Nanobody variants against a putative zinc ribbon domain-containing protein

Target, putative zinc ribbon domain-containing protein: MDNTQMKFCQSCAMPLESEELQGTNADGSRNGDYCHYCFVNGNFAKEETMEEMIESCVPFVSKGNPWPDEETARKSMLELFPQLKRWKK

Starting nanobody, numbered sequentially along the chain: QWQLVESGGGLVQAGGSLRLSCTASGFIDSINLMGWYRQTAGNEREWVAFILKKGNKNYADSVKGRFTISRDNAKNTVYLQMNSLKPEDTAVYYCAALETDDMLMSWGQGTPVTVSS

Predicted complex (target, then binder):
């Protein structure tokens, strides 16, 4: 595997640095599109809107890693998250 | 398949400036986030700056106020203007880009920057 690439969760944008972080399908196999927090046994672990997911992420990504503040974090995720498989219309 | 092509590194005196460029060859509209990482010998690669397609951007605290990231969306090219360079900025600088069809981030081969005191 080429070390110059990284996949991200298509629900919450978490980096998928190893197979352990990947979600699971209904048959127990790994799903490389989602992290194991978001996608378990073939289902999303929580019913939520894209906006609810964004708000839950804000405290963890808004203290300079990578975003400087909550307003910037929201704005950036509102731009990026609609492109994720879970949230695409 | 697309690739990142970096340029602009080199040797510069402390207090000087350099401008890095990086182009995603094989142009595809699915590239959103672009940015820069850097790596010093014996350390892990660290994030420097990034910019989203609509222009939202951020910088690592260590470079804020000295570095400016910008992009040309028509050319899928990102720039890093590095001013007031310090010896601590010496590193290999890697371009990064996120392709959103598969949420795949890729890095280039890196361009060395050396800042002499």
């Amino acid at each position: 595997m080429d070390n110059t690439q990284m996949k991200f969760c298509q629900s919450c944008a978490m980096p998928l640095e190893s197979e352990e972080l990947q979600g699971t399908n209904a048959d127990g196999s790994r799903n490389g599109d989602y992290c194991h927090y978001c996608f378990v046994n073939g289902n999303f672990a929580k019913e939520e809107t894209m906006e609810e997911m964004i708000e839950s992420c804000v405290p963890f990504v808004s203290k300079g890693n990578p975003w400087p503040d909550e307003e910037t974090a929201r704005k950036s995720m509102l731009e990026l998250f609609p492109q994720l498989k879970r949230w695409k219309k | 398949q697309w690739q990142l092509v970096e340029s602009g590194g080199g040797l510069v005196q402390a207090g000087g400036s350099l401008r890095l460029s990086c182009t995603a060859s094989g142009f595809i509209d699915s590239i959103n986030l672009m940015g820069w990482y850097r790596q010093t010998a014996g350390n892990e690669r660290e994030w420097v700056a990034f910019i989203l397609k609509k222009g939202n951007k951020n910088y690592a605290d260590s470079v804020k106020g000295r570095f400016t990231i910008s992009r040309d969306n028509a050319k899928n090219t990102v720039y890093l203007q590095m001013n007031s360079l310090k010896p601590e900025d010496t590193a290999v600088y890697y371009c990064a880009a996120l392709e959103t069809d598969d949420m795949l981030m890729s890095w280039g081969q890196g361009t060395p920057v050396t800042v002499s005191s």

Every structure and every effect reported here was a computational prediction, not a measurement.

1. With Phe50→Tyr + Leu52→Tyr + Asp101→Thr included, the binder was predicted to fall far short of the starting design, which remained the current lead. In CDR2, Phe50 had rested against target Pro66 and Trp67, and Leu52 against target Trp67, Ser76 and Glu79; Asp101 in CDR3 had only grazed the target. The variant could not be placed reliably. Two tyrosines may have been too bulky or polar for this patch.

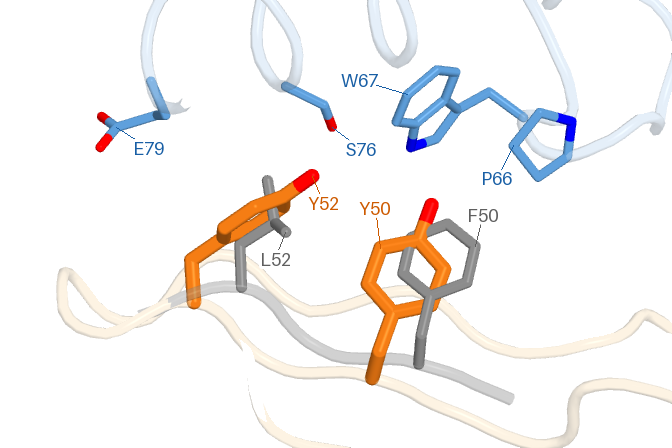
Leu52→Tyr and Phe50→Tyr, with old side chains gray and new ones orange, beside target Pro66, Trp67, Ser76 and Glu79 in blue. Each close-up shows one of several predicted models, with close polar atoms joined by dashes; only those that persist from model to model count as bonds in the text.

2. Asn56→Leu + Asp102→Thr + Met103→Ser vs. the current lead: much weaker predicted binding. Asn56 in CDR2 had hydrogen-bonded to target Ser76, and the Asp102 backbone in CDR3 to target Gln10. Met103 had paired backbones with target Phe8 while its side chain lay against Phe8, Gln10 and Leu84. No dependable pose emerged, possibly because serine could not replace that long nonpolar side chain.

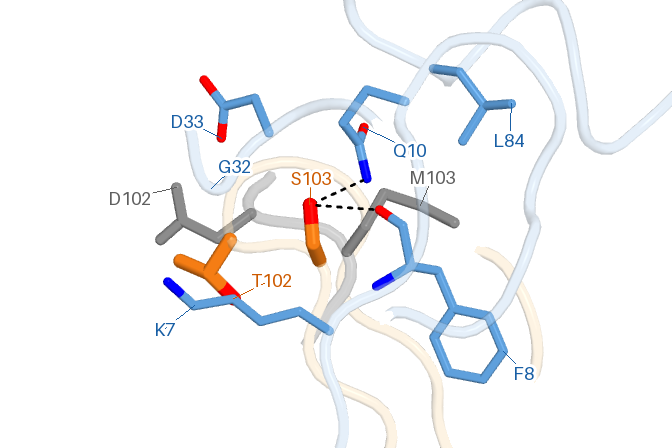
Met103→Ser and Asp102→Thr near target Lys7, Phe8, Gln10 and Leu84.

3. According to the model, Lys53→Leu + Thr100→Val + Met103→Leu likely diminished binding sharply. The Lys53 backbone in CDR2 had bonded to target Glu79, and Thr100 in CDR3 to target Gln83. Branched leucine may have fitted the methionine site poorly, but the variant's placement was uncertain and the substitutions could not be judged separately.

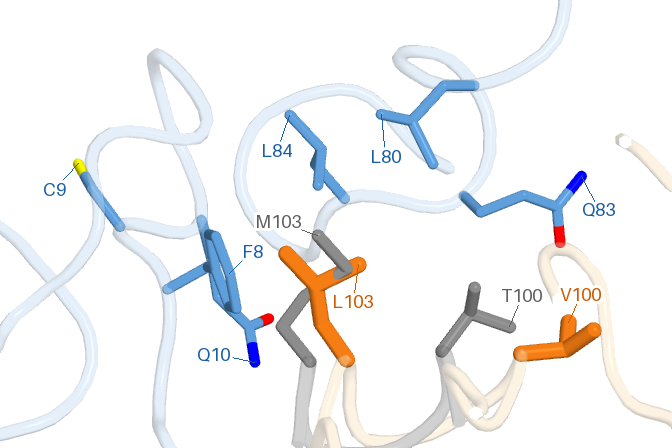
Met103→Leu and Thr100→Val near target Phe8, Gln10, Leu80, Gln83 and Leu84.

4. Carrying Asn32→His + Asn58→Ala + Ser106→Thr, the binder was expected to outbind the current lead, and all three were kept. In CDR1, Asn32 had touched only target Leu80; histidine also reached Glu79 and hydrogen-bonded to Gln83. Ala58 in CDR2 gave up a bond to the target Pro66 backbone but sat against Pro66 and Trp67, while Thr106 in CDR3 lost serine's bond to target Gln5. Elsewhere, binder Met103 gained contact with target Leu80, and binder Lys53 lost its backbone bond. The wider reach of the histidine ring plausibly helped offset the losses, though it was not tested alone.

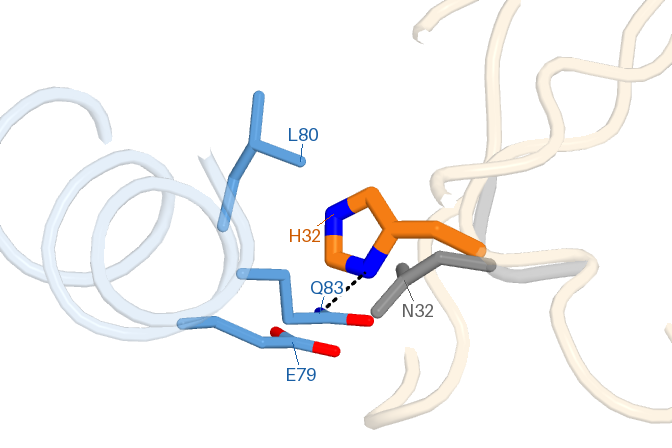
Asn32→His beside target Glu79, Leu80 and Gln83.

5. Thr100→Ile + Asp101→Ser + Asp102→Glu vs. the current lead: far weaker, as modelled. Isoleucine removed the hydroxyl from a position that had hydrogen-bonded to target Gln83. Asp101 had only brushed target Gln10, and Asp102 had bonded to it through the backbone. With no trustworthy structure for the variant, the contacts did not explain so large a drop.

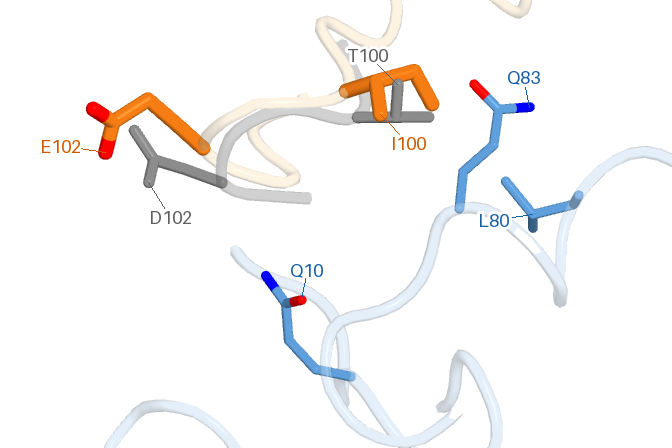
Thr100→Ile and Asp102→Glu near target Gln10, Leu80 and Gln83.

6. The model indicated that Lys54→His + Met105→Ile likely weakened binding greatly. Lys54 in CDR2 had lain along target Glu79 and bonded to it through its backbone. Met105 in CDR3 had paired backbones with target Met6 and leaned on Phe8. The complex became uncertain, perhaps because a ring and a branched side chain could not follow the surface as the flexible originals had.

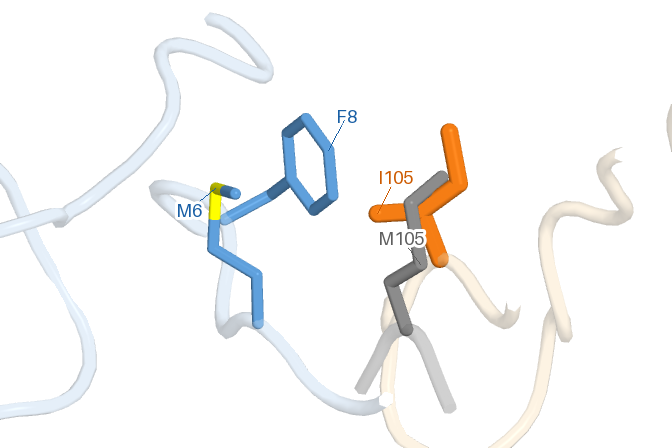
Met105→Ile beside target Met6 and Phe8.

7. As long as Asn56→Trp + Leu98→Val + Thr100→Arg was included, the binder was predicted to underperform the current lead badly. Asn56 had met target Thr72 and Ser76, Leu98 in CDR3 had touched target Phe8, and Thr100 had engaged target Gln83. No convincing arrangement was found. The large residues may have crowded the target helix, and valine may have been too short to reach Phe8.

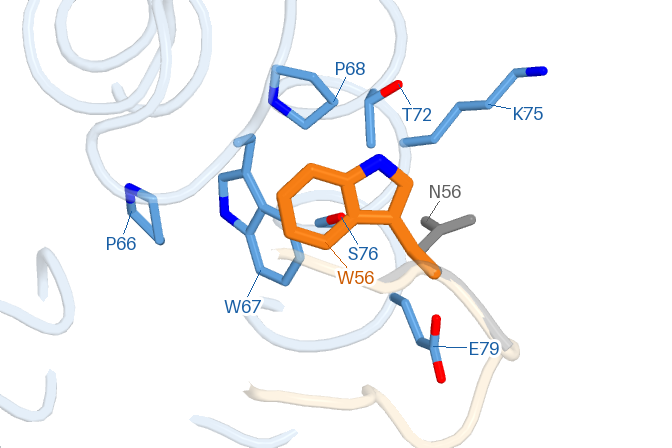
Asn56→Trp, overlaid on the earlier design's pose, near target Trp67, Thr72, Lys75 and Ser76.

8. His32→Tyr + Lys57→Val + Leu104→Tyr vs. the current lead: much weaker computed binding. His32 had bonded to target Gln83, Lys57 in CDR2 had skimmed target Trp67 and Pro68, and Leu104 in CDR3 had covered target Gln5, Met6 and Lys7. Either tyrosine might have been too large for its site, but no reliable pose was available to check.

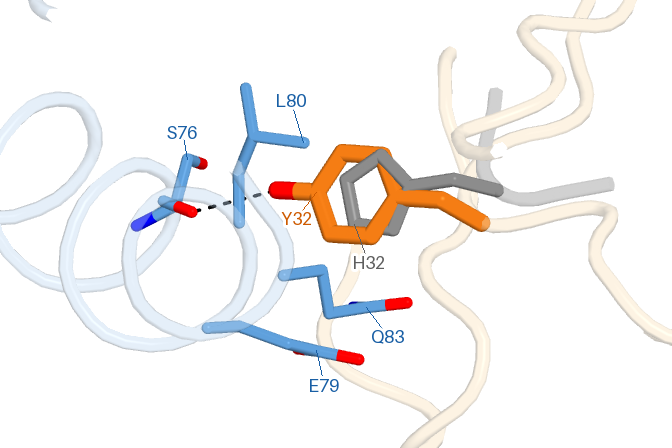
His32→Tyr beside target Ser76, Glu79, Leu80 and Gln83.

9. By the model's account, Asp101→Tyr + Thr106→Leu likely reduced binding severely. Both original residues had been peripheral. Tyr101 made no lasting contact, and Leu106 only grazed target Thr4. However, the neighbouring framework residue Trp107 lost its packing against target Gln5 and Met6, suggesting that lightly engaged positions could still disturb the interface around them.

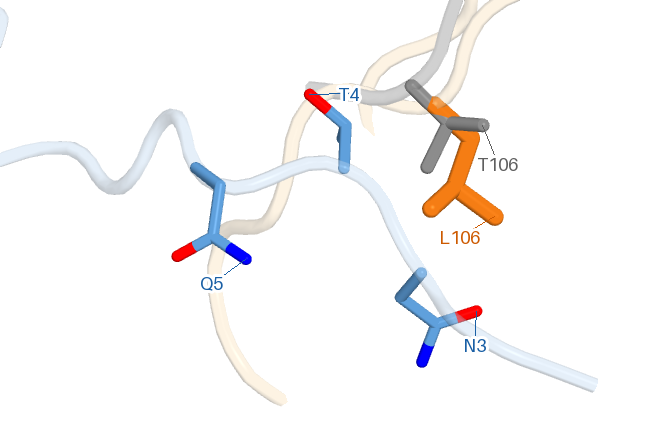
Thr106→Leu beside target Asn3, Thr4 and Gln5.

10. With Asn56→Ile + Thr100→Val in place, the binder was predicted to outbind the current lead by a wide margin, and both were carried forward. Ile56 exchanged a hydrogen bond to target Ser76 and contact with Thr72 for packing against Trp67, Lys75 and Ser76. Val100 stayed against target Gln83 without threonine's hydrogen bond. The binder's Lys53 and Asp101 backbones gained bonds to target Glu79 and Gln10, respectively, and its Met103 reached target Ala13. Compact nonpolar side chains may have suited these sites because they cost less to remove from water. Val100 had also appeared in variant 3, which pointed to its companions as the likelier problem there.

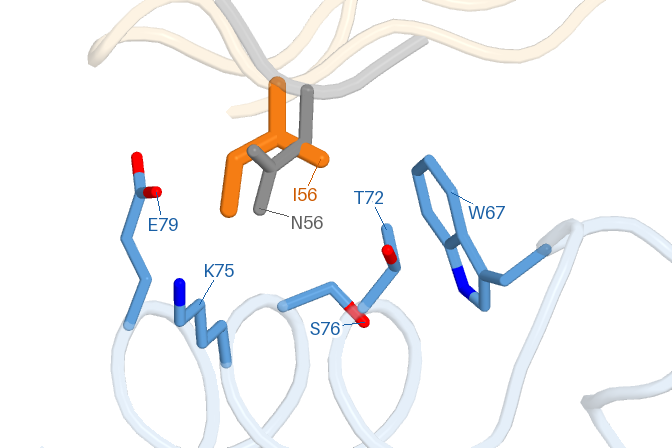
Asn56→Ile among target Trp67, Thr72, Lys75, Ser76 and Glu79.

11. Lys54→Gly + Asp102→Thr vs. the current lead: weaker in the prediction. Gly54 kept the backbone bond to target Glu79 but had no side chain to lay against it. Thr102 made a backbone bond to target Gln10, while binder Asp101 lost its own. Binder His32 and Lys53 also lost their bonds to the target helix, possibly because glycine loosened CDR2.

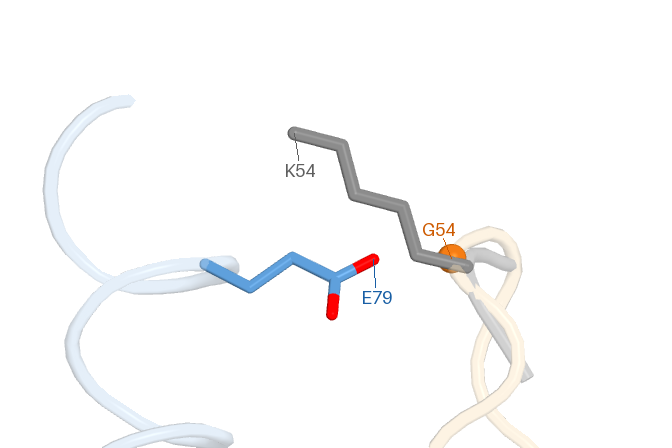
Lys54→Gly beside target Glu79.

12. From what the model showed, Lys54→Val + Leu98→Thr + Asp102→Ala likely cut binding steeply. The variant had no well-defined position on the target. Asp102 had made little contact, so the more plausible costs were losing lysine's reach along target Glu79 and putting a short polar residue beside target Phe8.

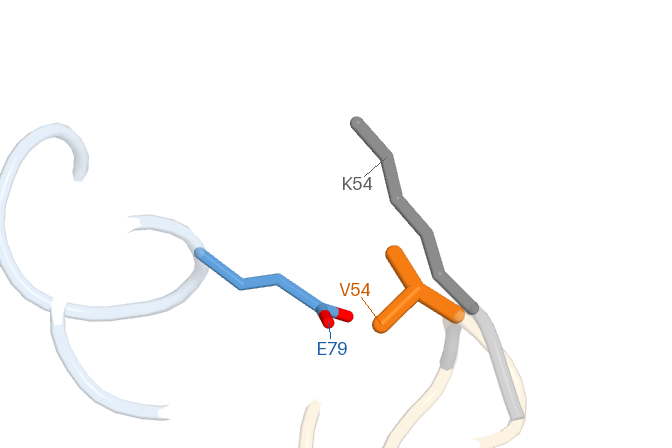
Lys54→Val, overlaid on the earlier design's pose, beside target Glu79.

13. A binder containing Leu52→Gln + Lys54→Arg + Val100→Phe was expected to trail the current lead by a long way. Glutamine put a polar amide where leucine had met target Trp67, arginine kept the charge near target Glu79 but changed its shape, and phenylalanine added bulk at target Gln83. Without a credible pose, any of them could have been responsible.

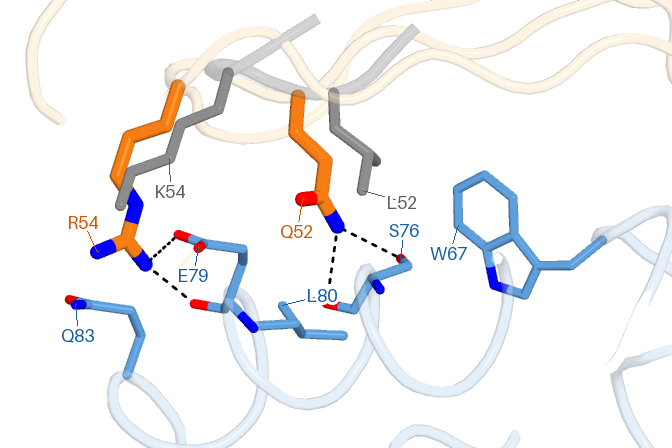
Leu52→Gln and Lys54→Arg near target Trp67, Ser76 and Glu79.

14. His32→Asn + Ile56→Asn + Val100→Thr vs. the current lead: weaker modelled binding. The restored starting residues hydrogen-bonded to target Glu79, Ser76 and Gln83, respectively. However, position 56 no longer lay against target Trp67 and Lys75, histidine's bond to Gln83 was gone, and binder Met103 left target Leu80. The polar contacts apparently did not repay the lost packing.

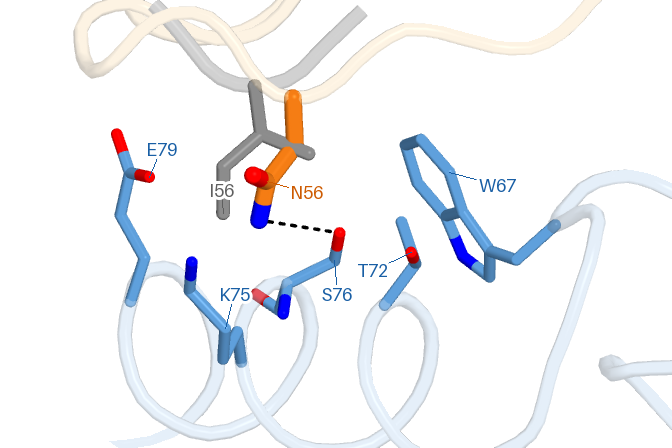
Ile56→Asn among target Trp67, Thr72, Lys75, Ser76 and Glu79.

15. The model suggested that Leu52→Asn + Thr106→His likely diminished binding greatly. Asn52 lost target Trp67 and only skimmed Ser76 and Glu79, and the backbone bonds from binder Lys53 and Lys54 to Glu79 disappeared. His106 lost threonine's contact with target Gln5, and binder Trp107 lost its backbone pairing with target Thr4. Each substitution seemed to unsettle its neighbours.

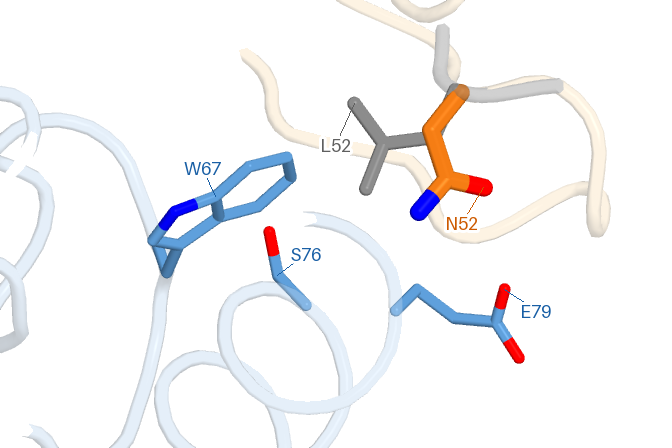
Leu52→Asn beside target Trp67, Ser76 and Glu79.

16. With Leu52→Trp + Val100→His + Leu104→Gln included, the binder was predicted to perform far below the current lead. Larger rings replaced the side chains facing target Trp67 and Gln83, and a polar residue replaced the leucine against target Gln5 and Lys7. The pose was unresolved. Every replacement of Leu52 had accompanied a large loss, hinting at a need for both its size and its nonpolar character, although none was isolated.

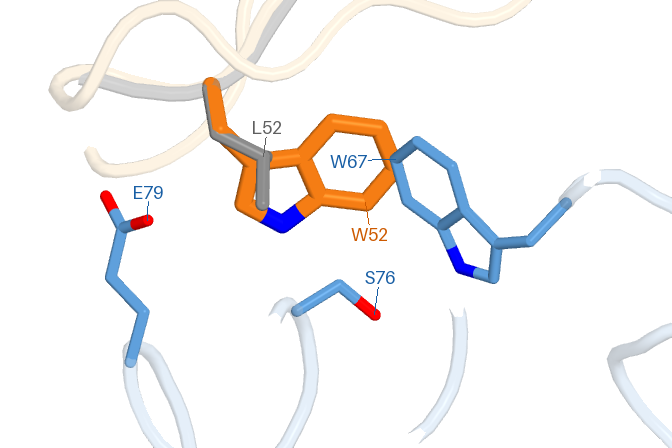
Leu52→Trp, overlaid on the earlier design's pose, beside target Trp67, Ser76 and Glu79.

17. His32→Asn + Lys54→Gly vs. the current lead: predicted to be weaker. Asn32 stayed against target Leu80 but bonded to Glu79 instead of Gln83. Gly54 retained only its backbone bond, so neither position packed against target Glu79, and binder Met103 lost target Leu80. As in variant 11, thinner coverage of the helix was a plausible cause.

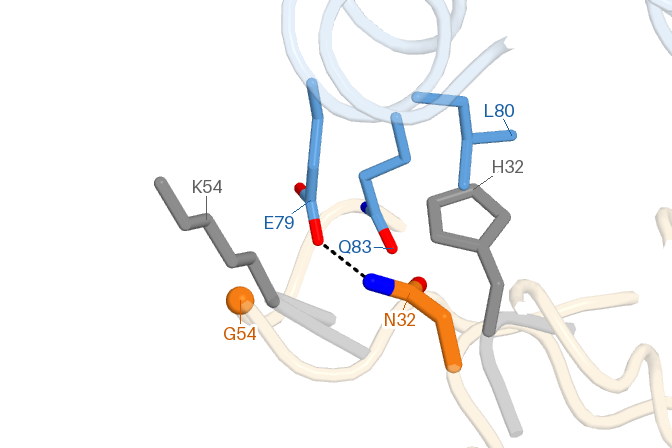
His32→Asn and Lys54→Gly near target Glu79, Leu80 and Gln83.

The best design was variant 10, which carried Asn32→His + Asn56→Ile + Asn58→Ala + Thr100→Val + Ser106→Thr. It was predicted to bind far better than the start, with moderate confidence in the modelled interface.

Final sequence: QWQLVESGGGLVQAGGSLRLSCTASGFIDSIHLMGWYRQTAGNEREWVAFILKKGIKAYADSVKGRFTISRDNAKNTVYLQMNSLKPEDTAVYYCAALEVDDMLMTWGQGTPVTVSS

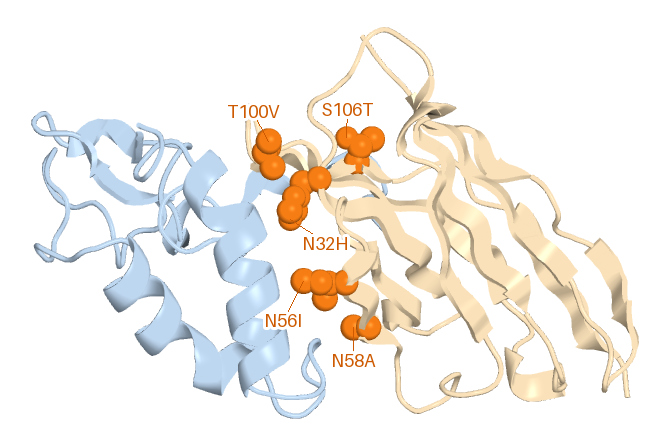
The final complex, with the target pale blue, the binder pale orange and side chains that differ from the start as orange spheres.

The predictions favored a binder that engaged two surfaces. Along the target's N-terminal strand, binder Met103, Met105 and Trp107 paired backbones with target Phe8, Met6 and Thr4. Leu98 and both methionines gave target Phe8 a nonpolar surround, supported by binder Leu104 and a small residue at 106. On the target helix and the adjoining Pro66–Trp67 loop, the preferred binder residues were Phe50, medium-sized aliphatic side chains at 52 and 56, and compact Val100, with His32 bonding to target Gln83 and Lys54 lying along target Glu79.

The predictions disfavored variants with bulky residues at 52, 56, 100 or 106, polar replacements at 52 or 98, or substitutions of Lys54 or either CDR3 methionine. Because substitutions always came in groups, these preferences remained inferences. Overall, the model favored close nonpolar packing around intact backbone hydrogen bonds over additional side-chain hydrogen bonds.